# Fitting an antibody Fv to a HicA family toxin

The target is a HicA family toxin from a type II toxin-antitoxin system of Cyanophyceae. The binding site spans two helical stretches and the strands and loops beside them, mixing basic side chains with hydrophobic patches.

Target sequence: MPKKIRELKQMLRKAGFIQKPGKGSHTNWTHFLYSGRVTVSGKDKTDAKPYQEKEVIKAIQEVSRKQENEEN

Starting antibody Fv: VH: QVQLVQSGAEVKKPGSSVKVSCKASGGSFSDSFFSWVRQAPGQGLEYLGEVDANDGYINYNKKFKGRVTITADKSTSTAYMELSSLRSEDTAVYYCARGIRTVRSSQPALEYWGQGTMVTVSS VL: DVVMTQSPLSLPVTLGQPASISCRSSQSSPDSKLFSSLNWFQQRPGQSPRRLIYKVSNRASGVPDRFSGSGSGTDFTLKISRVEAEDVGVYYCMQDDIDTITFGQGTKLEIK

Backbone model:
């Protein structure tokens, strides 16, 4: 089953991303080690599109990889 | 430097409510989220819920849906948990815990803990 | 509805000897590699819990290197290479999922 938008936001939140103010139904998520922002649009209870899930996963993986390199 | 100081012990009657405070110092309050965990005498740890002080998002353990209210107040740097319709089985130590999002944190949740607040429910 | 099962529930250990605590989750999360997975907490007598291990194998700040975590899928282990007197207490595993935080029932470590 596809994840809900709320679940994508929770994944970002638990990975240490911070929500910054956005416009409309958009939320913007930043992390110091991520060279951009992740924009998540849509209502919390709606299903995420596959591209939204892939973007969130990719961002979390990038931060995790960079944190591992900083620790080493 | 990071410190969580909880309100004092309380004795409550069944059917009443209790509100426990958790005053945070050190680190960025708005980059934090606060979790509440309880421990009945001689028993294990049980998660109640959490609030993200960044945007006010709240998640509750379904077991406590409708009885627990969790909030964060940036102006006083204090998180709160209120449990209503108290029963004797709610007798426990209630802990607050804090995660602070920093450049070095890969999993900030439950990093810092308060001293606990004993809540006793008896008639 | 994740259940975290610890083994053993009571662990008497001789000072200086190794100790091992198992934790099994009832469900494997497909996303456990991305963020929060298995954590270990220590609660010394009369104290608040303290995080020992996060993301399966990472030691929290100030935790001695005699503590190590391992595991994958649904099976996880906390090891103490040489038990010291200060290690007395109850150890909890905890799975942090998107919407659910679930603790194991605890393992009481005692010096025999």
């Amino acid at each position: 089953m596809p994840k809900k938008i709320r679940e994508l936001k929770q994944m970002l939140r638990k990975a240490g991303f911070i929500q910054k103010p956005g416009k409309g139904s958009h939320t913007n998520w930043t992390h110091f080690l991520y060279s951009g922002r992740v924009t998540v649009s849509g209502k919390d209870k709606t299903d995420a599109k596959p591209y939204q899930e892939k973007e969130v996963i990719k961002a979390i993986q990038e931060v995790s990889r960079k944190q591992e390199n900083e620790e080493n | 430097q990071v410190q969580l100081v909880q309100s004092g012990a309380e004795v409550k009657k069944p059917g009443s409510s209790v509100k426990v405070s958790c005053k945070a110092s050190g680190g960025s309050f708005s980059d934090s989220f606060f979790s509440w965990v309880r421990q009945a005498p001689g028993q294990g740890l049980e998660y109640l819920g959490e609030v993200d002080a960044n945007d006010g998002y709240i998640n509750y353990n379904k077991k406590f849906k409708g009885r627990v209210t969790i909030t964060a107040d940036k102006s006083t740097s204090t998180a709160y948990m209120e449990l209503s319709s108290l029963r004797s089985e709610d007798t426990a130590v209630y802990y607050c815990a804090r995660g602070i999002r920093t450049v070095r944190s890969s999993q900030p949740a439950l990093e810092y803990w308060g001293q606990g607040t004993m809540v006793t429910v008896s008639s | 509805d994740v259940v975290m099962t610890q083994s053993p529930l009571s662990l008497p250990v001789t000072l200086g000897q190794p100790a091992s605590i198992s934790c099994r989750s009832s469900q494997s999360s497909p996303d456990s590699k991305l963020f929060s997975s298995l954590n270990w907490f220590q609660q010394r007598p009369g104290q608040s819990p303290r995080r020992l291990i996060y993301k399966v194998s990472n030691r929290a700040s100030g935790v001695p290197d005699r503590f190590s975590g391992s595991g994958s899928g649904t099976d996880f282990t906390l090891k103490i290479s040489r038990v010291e007197a200060e290690d007395v207490g109850v150890y909890y595993c905890m799975q942090d999922d998107i919407d659910t935080i679930t603790f194991g029932q605890g393992t009481k470590l005692e010096i025999k």

Structures and binding effects alike are computed rather than measured, with each outcome reflecting how a predicted interface is rated. Numbering is sequential along each chain. Binder residues are marked heavy or light, and all others belong to the target.

## The light chain around target Lys14

Problem. Light Phe35, in CDR-L1, rests against Met11 and Lys14. What follows from changing light phenylalanine 35 to leucine?

Solution. Predicted binding is about the same, so the starting design remains the running best. Leucine only grazes Met11, Lys14 and Ala15, which suggests that close aromatic packing is dispensable here.

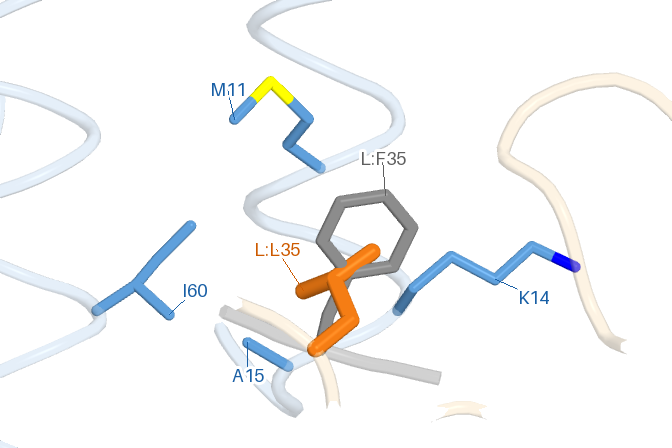
Light phenylalanine 35 to leucine, with the old side chain in gray, the new one in orange, and target Met11, Lys14, Ala15 and Ile60 in blue. Each close-up shows one of several predicted models, with close polar atoms joined by dashes; some don't hold up in repeat predictions, and the text doesn't count them.

Problem. Light Asp96, in CDR-L3, lies against Lys14 and forms a salt bridge with it. How does light aspartate 96 to tyrosine fare?

Solution. Predicted affinity increases, and this candidate becomes the running best. Tyrosine gives up the salt bridge but keeps the packing, while heavy-chain contacts shift around Arg13, Ile18 and Gln19. A broad ring covering the lysine's hydrocarbon stem may be worth more than a charge pair that must shed water to form.

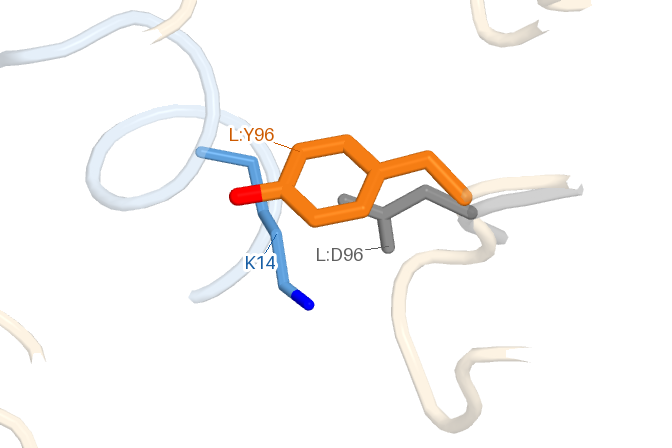
Light aspartate 96 to tyrosine, beside target Lys14.

## The heavy loops and their neighbors

Problem. Heavy Tyr57, in CDR-H2, lies across Arg6, Gln10 and Arg13. What is the effect of heavy tyrosine 57 to leucine?

Solution. Predicted binding is far weaker, and tyrosine stays. The complex cannot be modelled with confidence, so there are no new contacts to interpret. Leucine may be too short to span successive helical turns as the ring does.

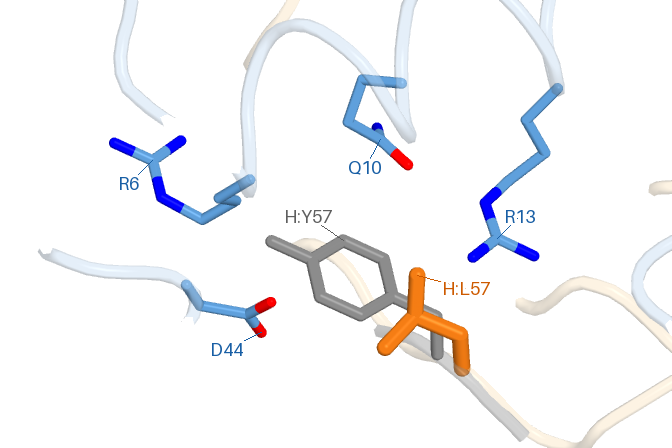
Heavy tyrosine 57 to leucine, with target Arg6, Gln10, Arg13 and Asp44.

Problem. Heavy Phe33, in CDR-H1, contacts Arg13, while light Asp99, in CDR-L3, pairs with Arg6 near the like-charged Glu7. What happens with heavy phenylalanine 33 to tyrosine plus light aspartate 99 to isoleucine?

Solution. The pair is inferior by the score and is dropped. Tyrosine packs against Arg13 and Lys14 and hydrogen bonds to their backbone, but isoleucine merely brushes Glu7. Losing the Arg6 salt bridge may outweigh the new bonds, although neither replacement is isolated.

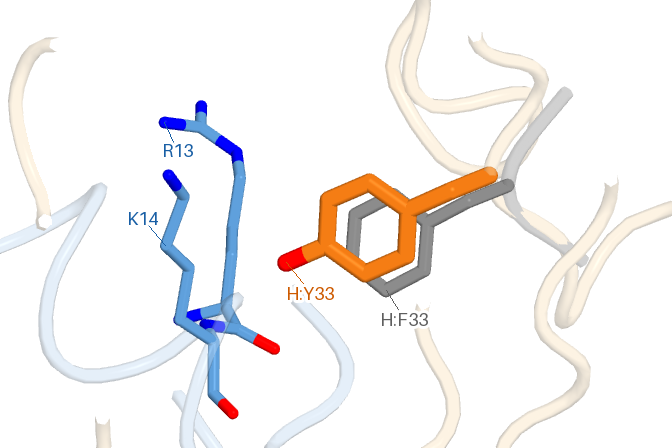
Heavy phenylalanine 33 to tyrosine, with target Arg13 and Lys14.

Problem. Heavy Val103, in CDR-H3, sits against the loop residues Phe32 and Leu33. How does heavy valine 103 to arginine compare?

Solution. Predicted affinity is essentially unchanged, and valine is retained. Arginine keeps that packing, forms a salt bridge with Glu70 and bonds to Gln67 through its backbone. Losses elsewhere, including the salt bridge from heavy Glu50 to Lys14, may offset these gains.

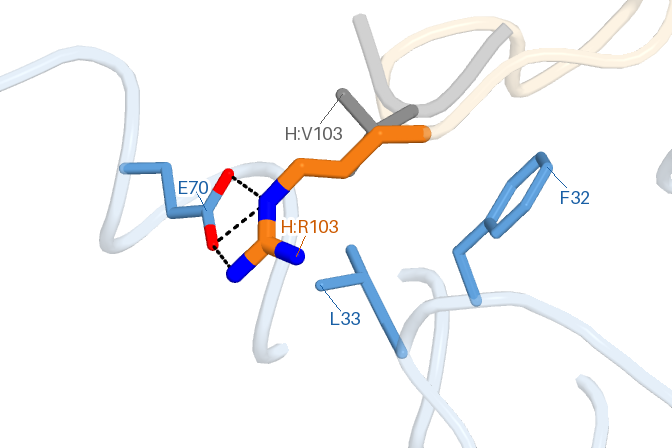
Heavy valine 103 to arginine, with target Phe32, Leu33 and Glu70.

Problem. Heavy Phe33 leans on Arg13 in the running best. What does heavy phenylalanine 33 to isoleucine do?

Solution. Predicted binding is stronger, and the replacement is carried forward. Isoleucine still meets Arg13, heavy Asp52 now packs there too, and heavy Pro108 reaches Gly16, though heavy Glu50 loses its salt bridge. The smaller side chain perhaps lets neighboring loops settle more closely.

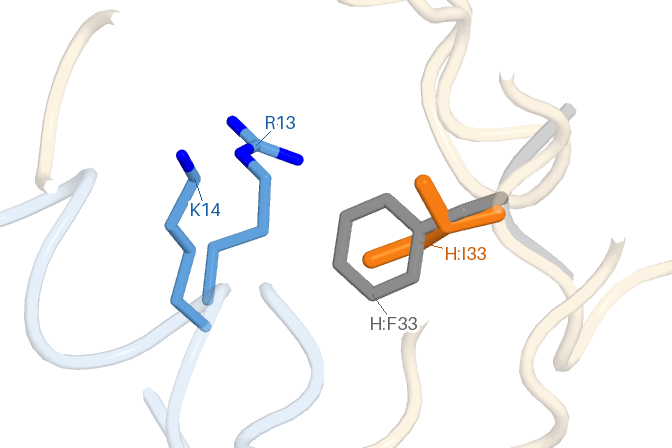
Heavy phenylalanine 33 to isoleucine, with target Arg13 and Lys14.

## Along the target's basic helix

Problem. Light Tyr96 packs against Lys14. With heavy Ile33 in place, what comes of changing light tyrosine 96 to aspartate?

Solution. Predicted affinity decreases, so tyrosine remains. Aspartate restores the salt bridge, but the backbone of light Ile98 loses its hydrogen bond to Lys14. In both backgrounds, the ring appears to serve this lysine better than an opposite charge does.

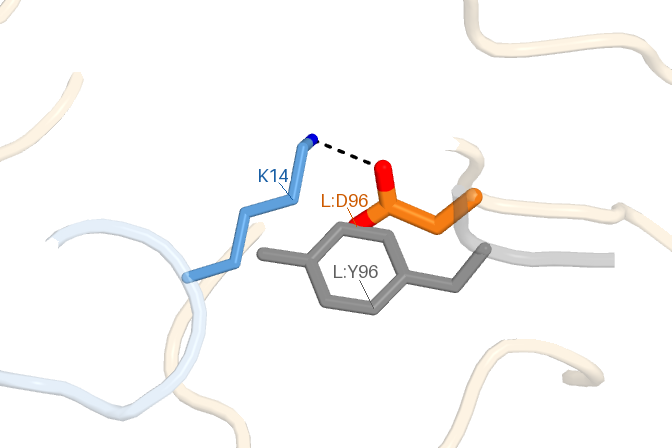
Light tyrosine 96 to aspartate, beside target Lys14.

Problem. Light Asp99 is attracted to Arg6 but sits close to the acidic Glu7. What is the net effect of light aspartate 99 to glycine?

Solution. Predicted binding is much weaker, and the running best stands. Glycine makes no lasting target contact, and backbone hydrogen bonds from light Ile98 to Lys14 and heavy Val103 to Gln67 disappear. The salt bridge probably outweighs the repulsion, and glycine may also loosen the loop.

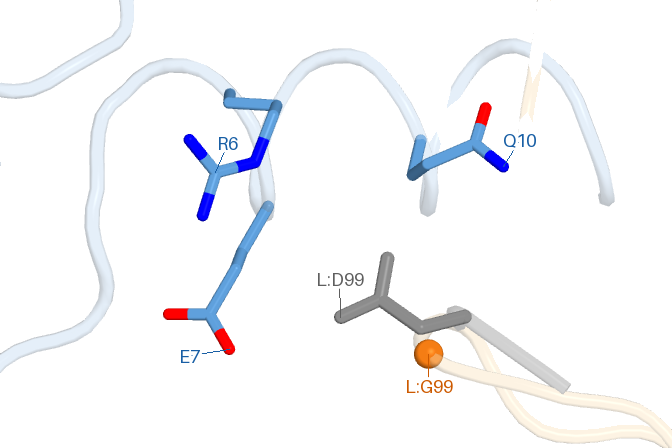
Light aspartate 99 to glycine, with target Arg6, Glu7 and Gln10.

Problem. Heavy Tyr57 now rests on Gln10 and Arg13. How does heavy tyrosine 57 to leucine fare alongside heavy Ile33?

Solution. It is again far inferior by the score and is set aside. Leucine reaches Arg13 but not Gln10, and heavy Val103 loses its bond to Gln67. This supports the idea that the position needs the ring's reach.

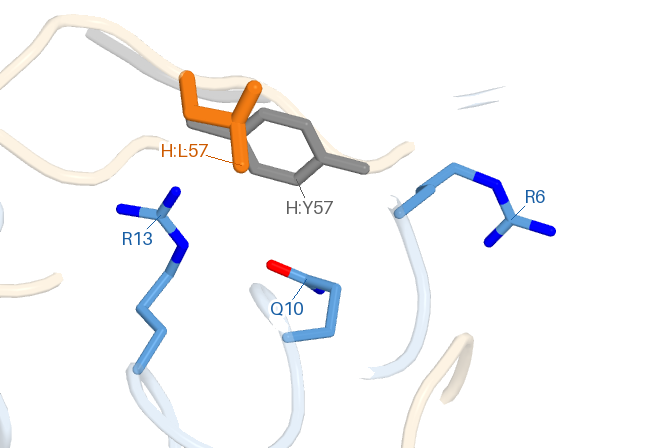
Heavy tyrosine 57 to leucine, with target Arg6, Gln10 and Arg13.

Problem. The ring of light Tyr96 lies against Lys14. What results from light tyrosine 96 to alanine?

Solution. Predicted affinity decreases sharply, and tyrosine is kept. Alanine hardly reaches Lys14, light Ile98 loses its bond to that lysine, and new hydrogen bonds to Glu71 elsewhere do not compensate. Alanine offers neither tyrosine's surface nor aspartate's charge, which plausibly explains the larger penalty.

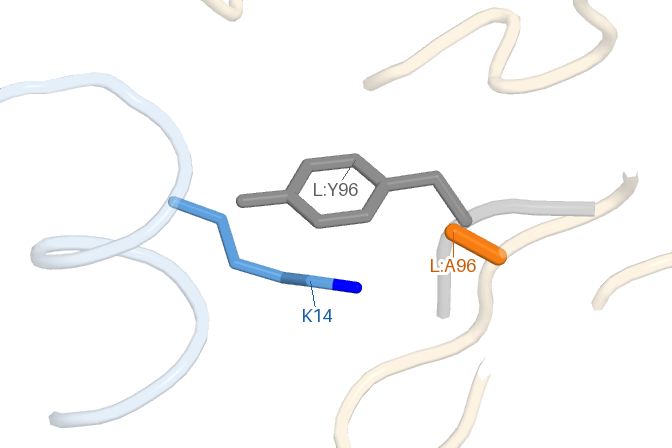
Light tyrosine 96 to alanine, beside target Lys14.

## The target's C-terminal helix and adjoining surfaces

Problem. Heavy Asp31, in CDR-H1, skims Ile18, and the backbone of heavy Ser105, in CDR-H3, hydrogen bonds to Gln67. What about heavy aspartate 31 to asparagine together with heavy serine 105 to methionine?

Solution. Predicted binding is weaker, so neither is adopted. Asparagine grazes Ile18 and Phe32, methionine keeps the backbone bond, and light Ile98 loses its packing against Glu7. These modest shifts do not clearly explain the result or single out either replacement.

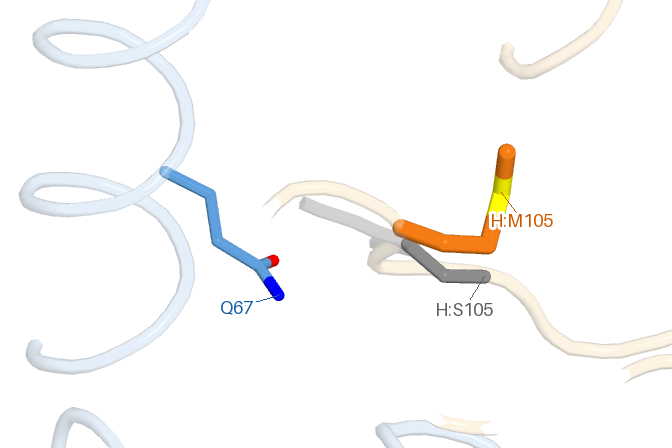
Heavy serine 105 to methionine, beside target Gln67.

Problem. Light Phe35 contacts Met11 and Lys14, whereas its CDR-L1 neighbor, light Ser36, has no persistent target partner. What happens on combining light phenylalanine 35 to leucine with light serine 36 to asparagine?

Solution. This candidate is superior by the score and becomes the running best. Leucine settles against Lys14 and Ala15, while asparagine finds no steady partner. Heavy Glu50 regains its salt bridge to Lys14 and heavy Tyr57 hydrogen bonds to Arg6, although heavy Val103 and light Asp97 lose contacts. Asparagine may reshape the loop, but leucine alone was tested in a different background, so the credit belongs to the pair.

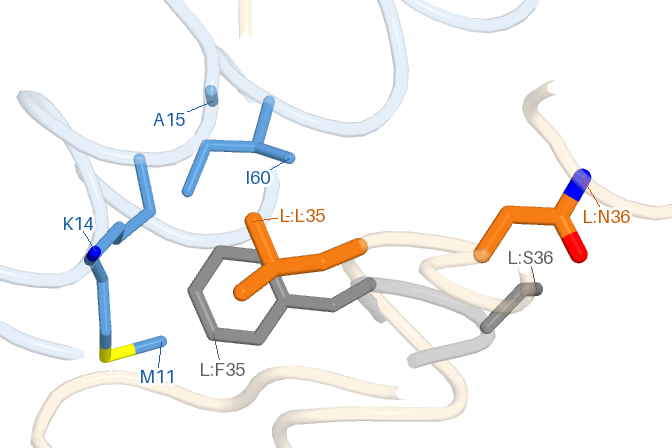
Light phenylalanine 35 to leucine and light serine 36 to asparagine, with target Met11, Lys14, Ala15 and Ile60.

Problem. Light Asn58, in CDR-L2, touches Glu71. What is the effect of light asparagine 58 to histidine?

Solution. Predicted binding holds about level, leaving the running best in place. Histidine keeps the contact and adds a hydrogen bond to Glu68. Near the target's polar end, such a bond may do little more than replace one with water.

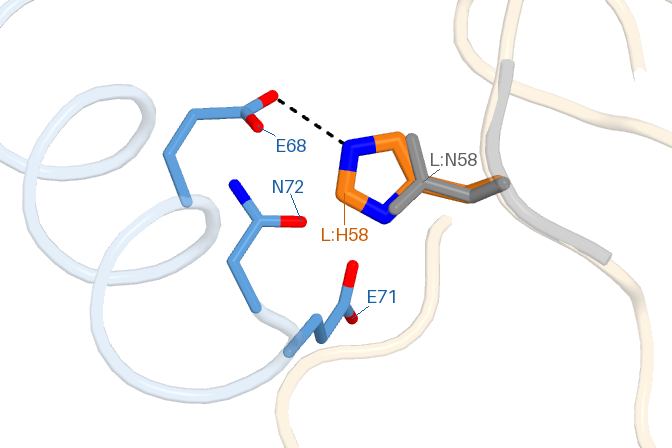
Light asparagine 58 to histidine, with target Glu68, Glu71 and Asn72.

## The charges around target Arg13 and Lys14

Problem. Heavy Asp55, in CDR-H2, forms a salt bridge with Arg13 and contacts Gln19, while light Tyr96 covers Lys14. How does heavy aspartate 55 to glutamate fare with light tyrosine 96 to aspartate?

Solution. Predicted affinity decreases greatly, and both are discarded. Glutamate keeps the same partners and aspartate pairs with Lys14, but heavy Ile33 no longer packs against Arg13. Losing the ring probably contributes, given its earlier cost, and the longer acid may add to the penalty.

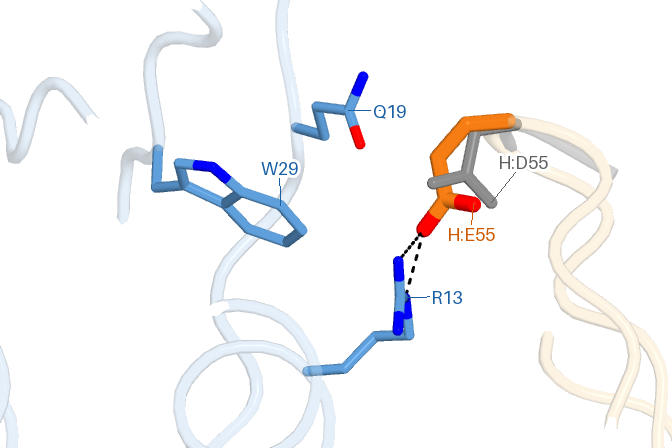
Heavy aspartate 55 to glutamate, with target Arg13, Gln19 and Trp29.

Problem. Heavy Arg101, in CDR-H3, lies near the like-charged Arg13, packs against Gly16 and Ile18, and hydrogen bonds to the Phe17 backbone. What follows from heavy arginine 101 to glutamine?

Solution. Predicted binding is far weaker, so arginine stays. Glutamine preserves the packing but bonds to the Gly16 backbone instead, and heavy Asp31, heavy Tyr57 and heavy Val103 all lose contacts. Arginine's length and backbone bond may position the heavy loops, outweighing any repulsion.

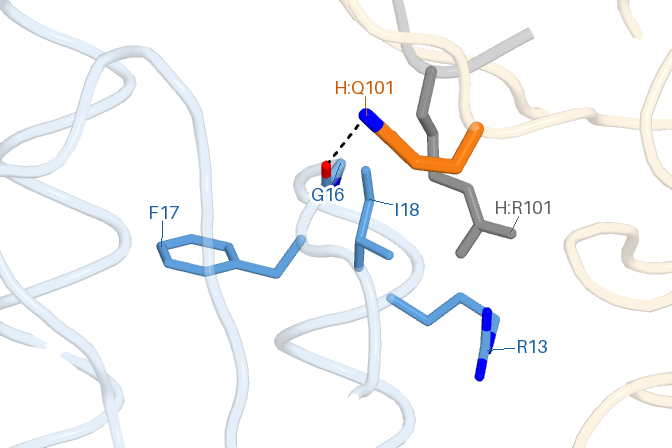
Heavy arginine 101 to glutamine, with target Arg13, Gly16, Phe17 and Ile18.

Problem. Heavy Ile33 rests on Arg13, and heavy Glu50, in CDR-H2, forms a salt bridge with Lys14. What comes of heavy isoleucine 33 to tyrosine plus heavy glutamate 50 to alanine?

Solution. The candidate is far inferior by the score and is not kept. Tyrosine packs against Arg13 and Lys14, while alanine has no stable target contact. The missing salt bridge, the added bulk or both could be responsible.

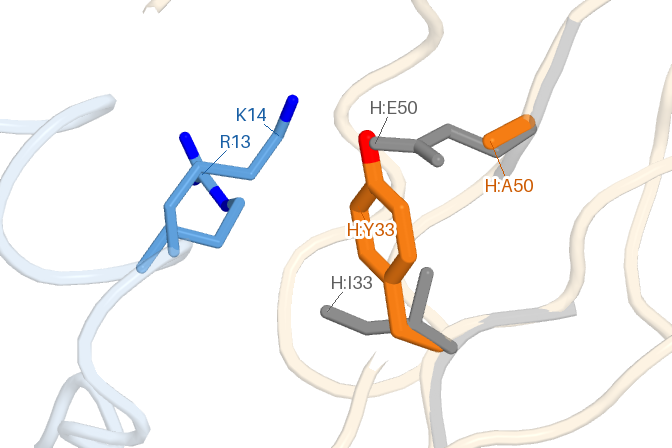
Heavy isoleucine 33 to tyrosine and heavy glutamate 50 to alanine, with target Arg13 and Lys14.

## The whole interface

The best design overall differs from the start at heavy Ile33, light Leu35, light Asn36 and light Tyr96. Its predicted binding is far stronger, and its interface is modelled with confidence.

Final sequence: VH: QVQLVQSGAEVKKPGSSVKVSCKASGGSFSDSIFSWVRQAPGQGLEYLGEVDANDGYINYNKKFKGRVTITADKSTSTAYMELSSLRSEDTAVYYCARGIRTVRSSQPALEYWGQGTMVTVSS VL: DVVMTQSPLSLPVTLGQPASISCRSSQSSPDSKLLNSLNWFQQRPGQSPRRLIYKVSNRASGVPDRFSGSGSGTDFTLKISRVEAEDVGVYYCMQYDIDTITFGQGTKLEIK

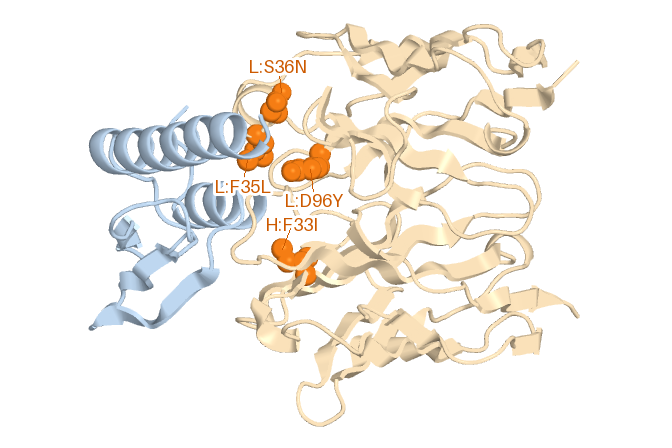
The final complex, with the target in pale blue, the binder in pale orange and the side chains that differ from the start as orange spheres.

The predictions favor a binder that covers the target's basic helix with both rings and acids. Tyrosine suits heavy position 57, across Arg6, Gln10 and Arg13, and light position 96, against Lys14. Aspartate suits light position 99, opposite Arg6. Heavy Glu50 and heavy Asp55 also seem worth keeping, though that evidence comes only from paired replacements. Beside these, the predictions favor compact isoleucine at heavy position 33, light Leu35 together with light Asn36, and arginine at heavy position 101 to reach the Phe17 backbone.

Extra polar contacts to Glu68 or Glu70 bring no clear predicted gain. The changes to avoid are shrinking either tyrosine, trading the ring over Lys14 for a salt bridge, and removing light Asp99 or heavy Arg101 merely because a like charge lies nearby.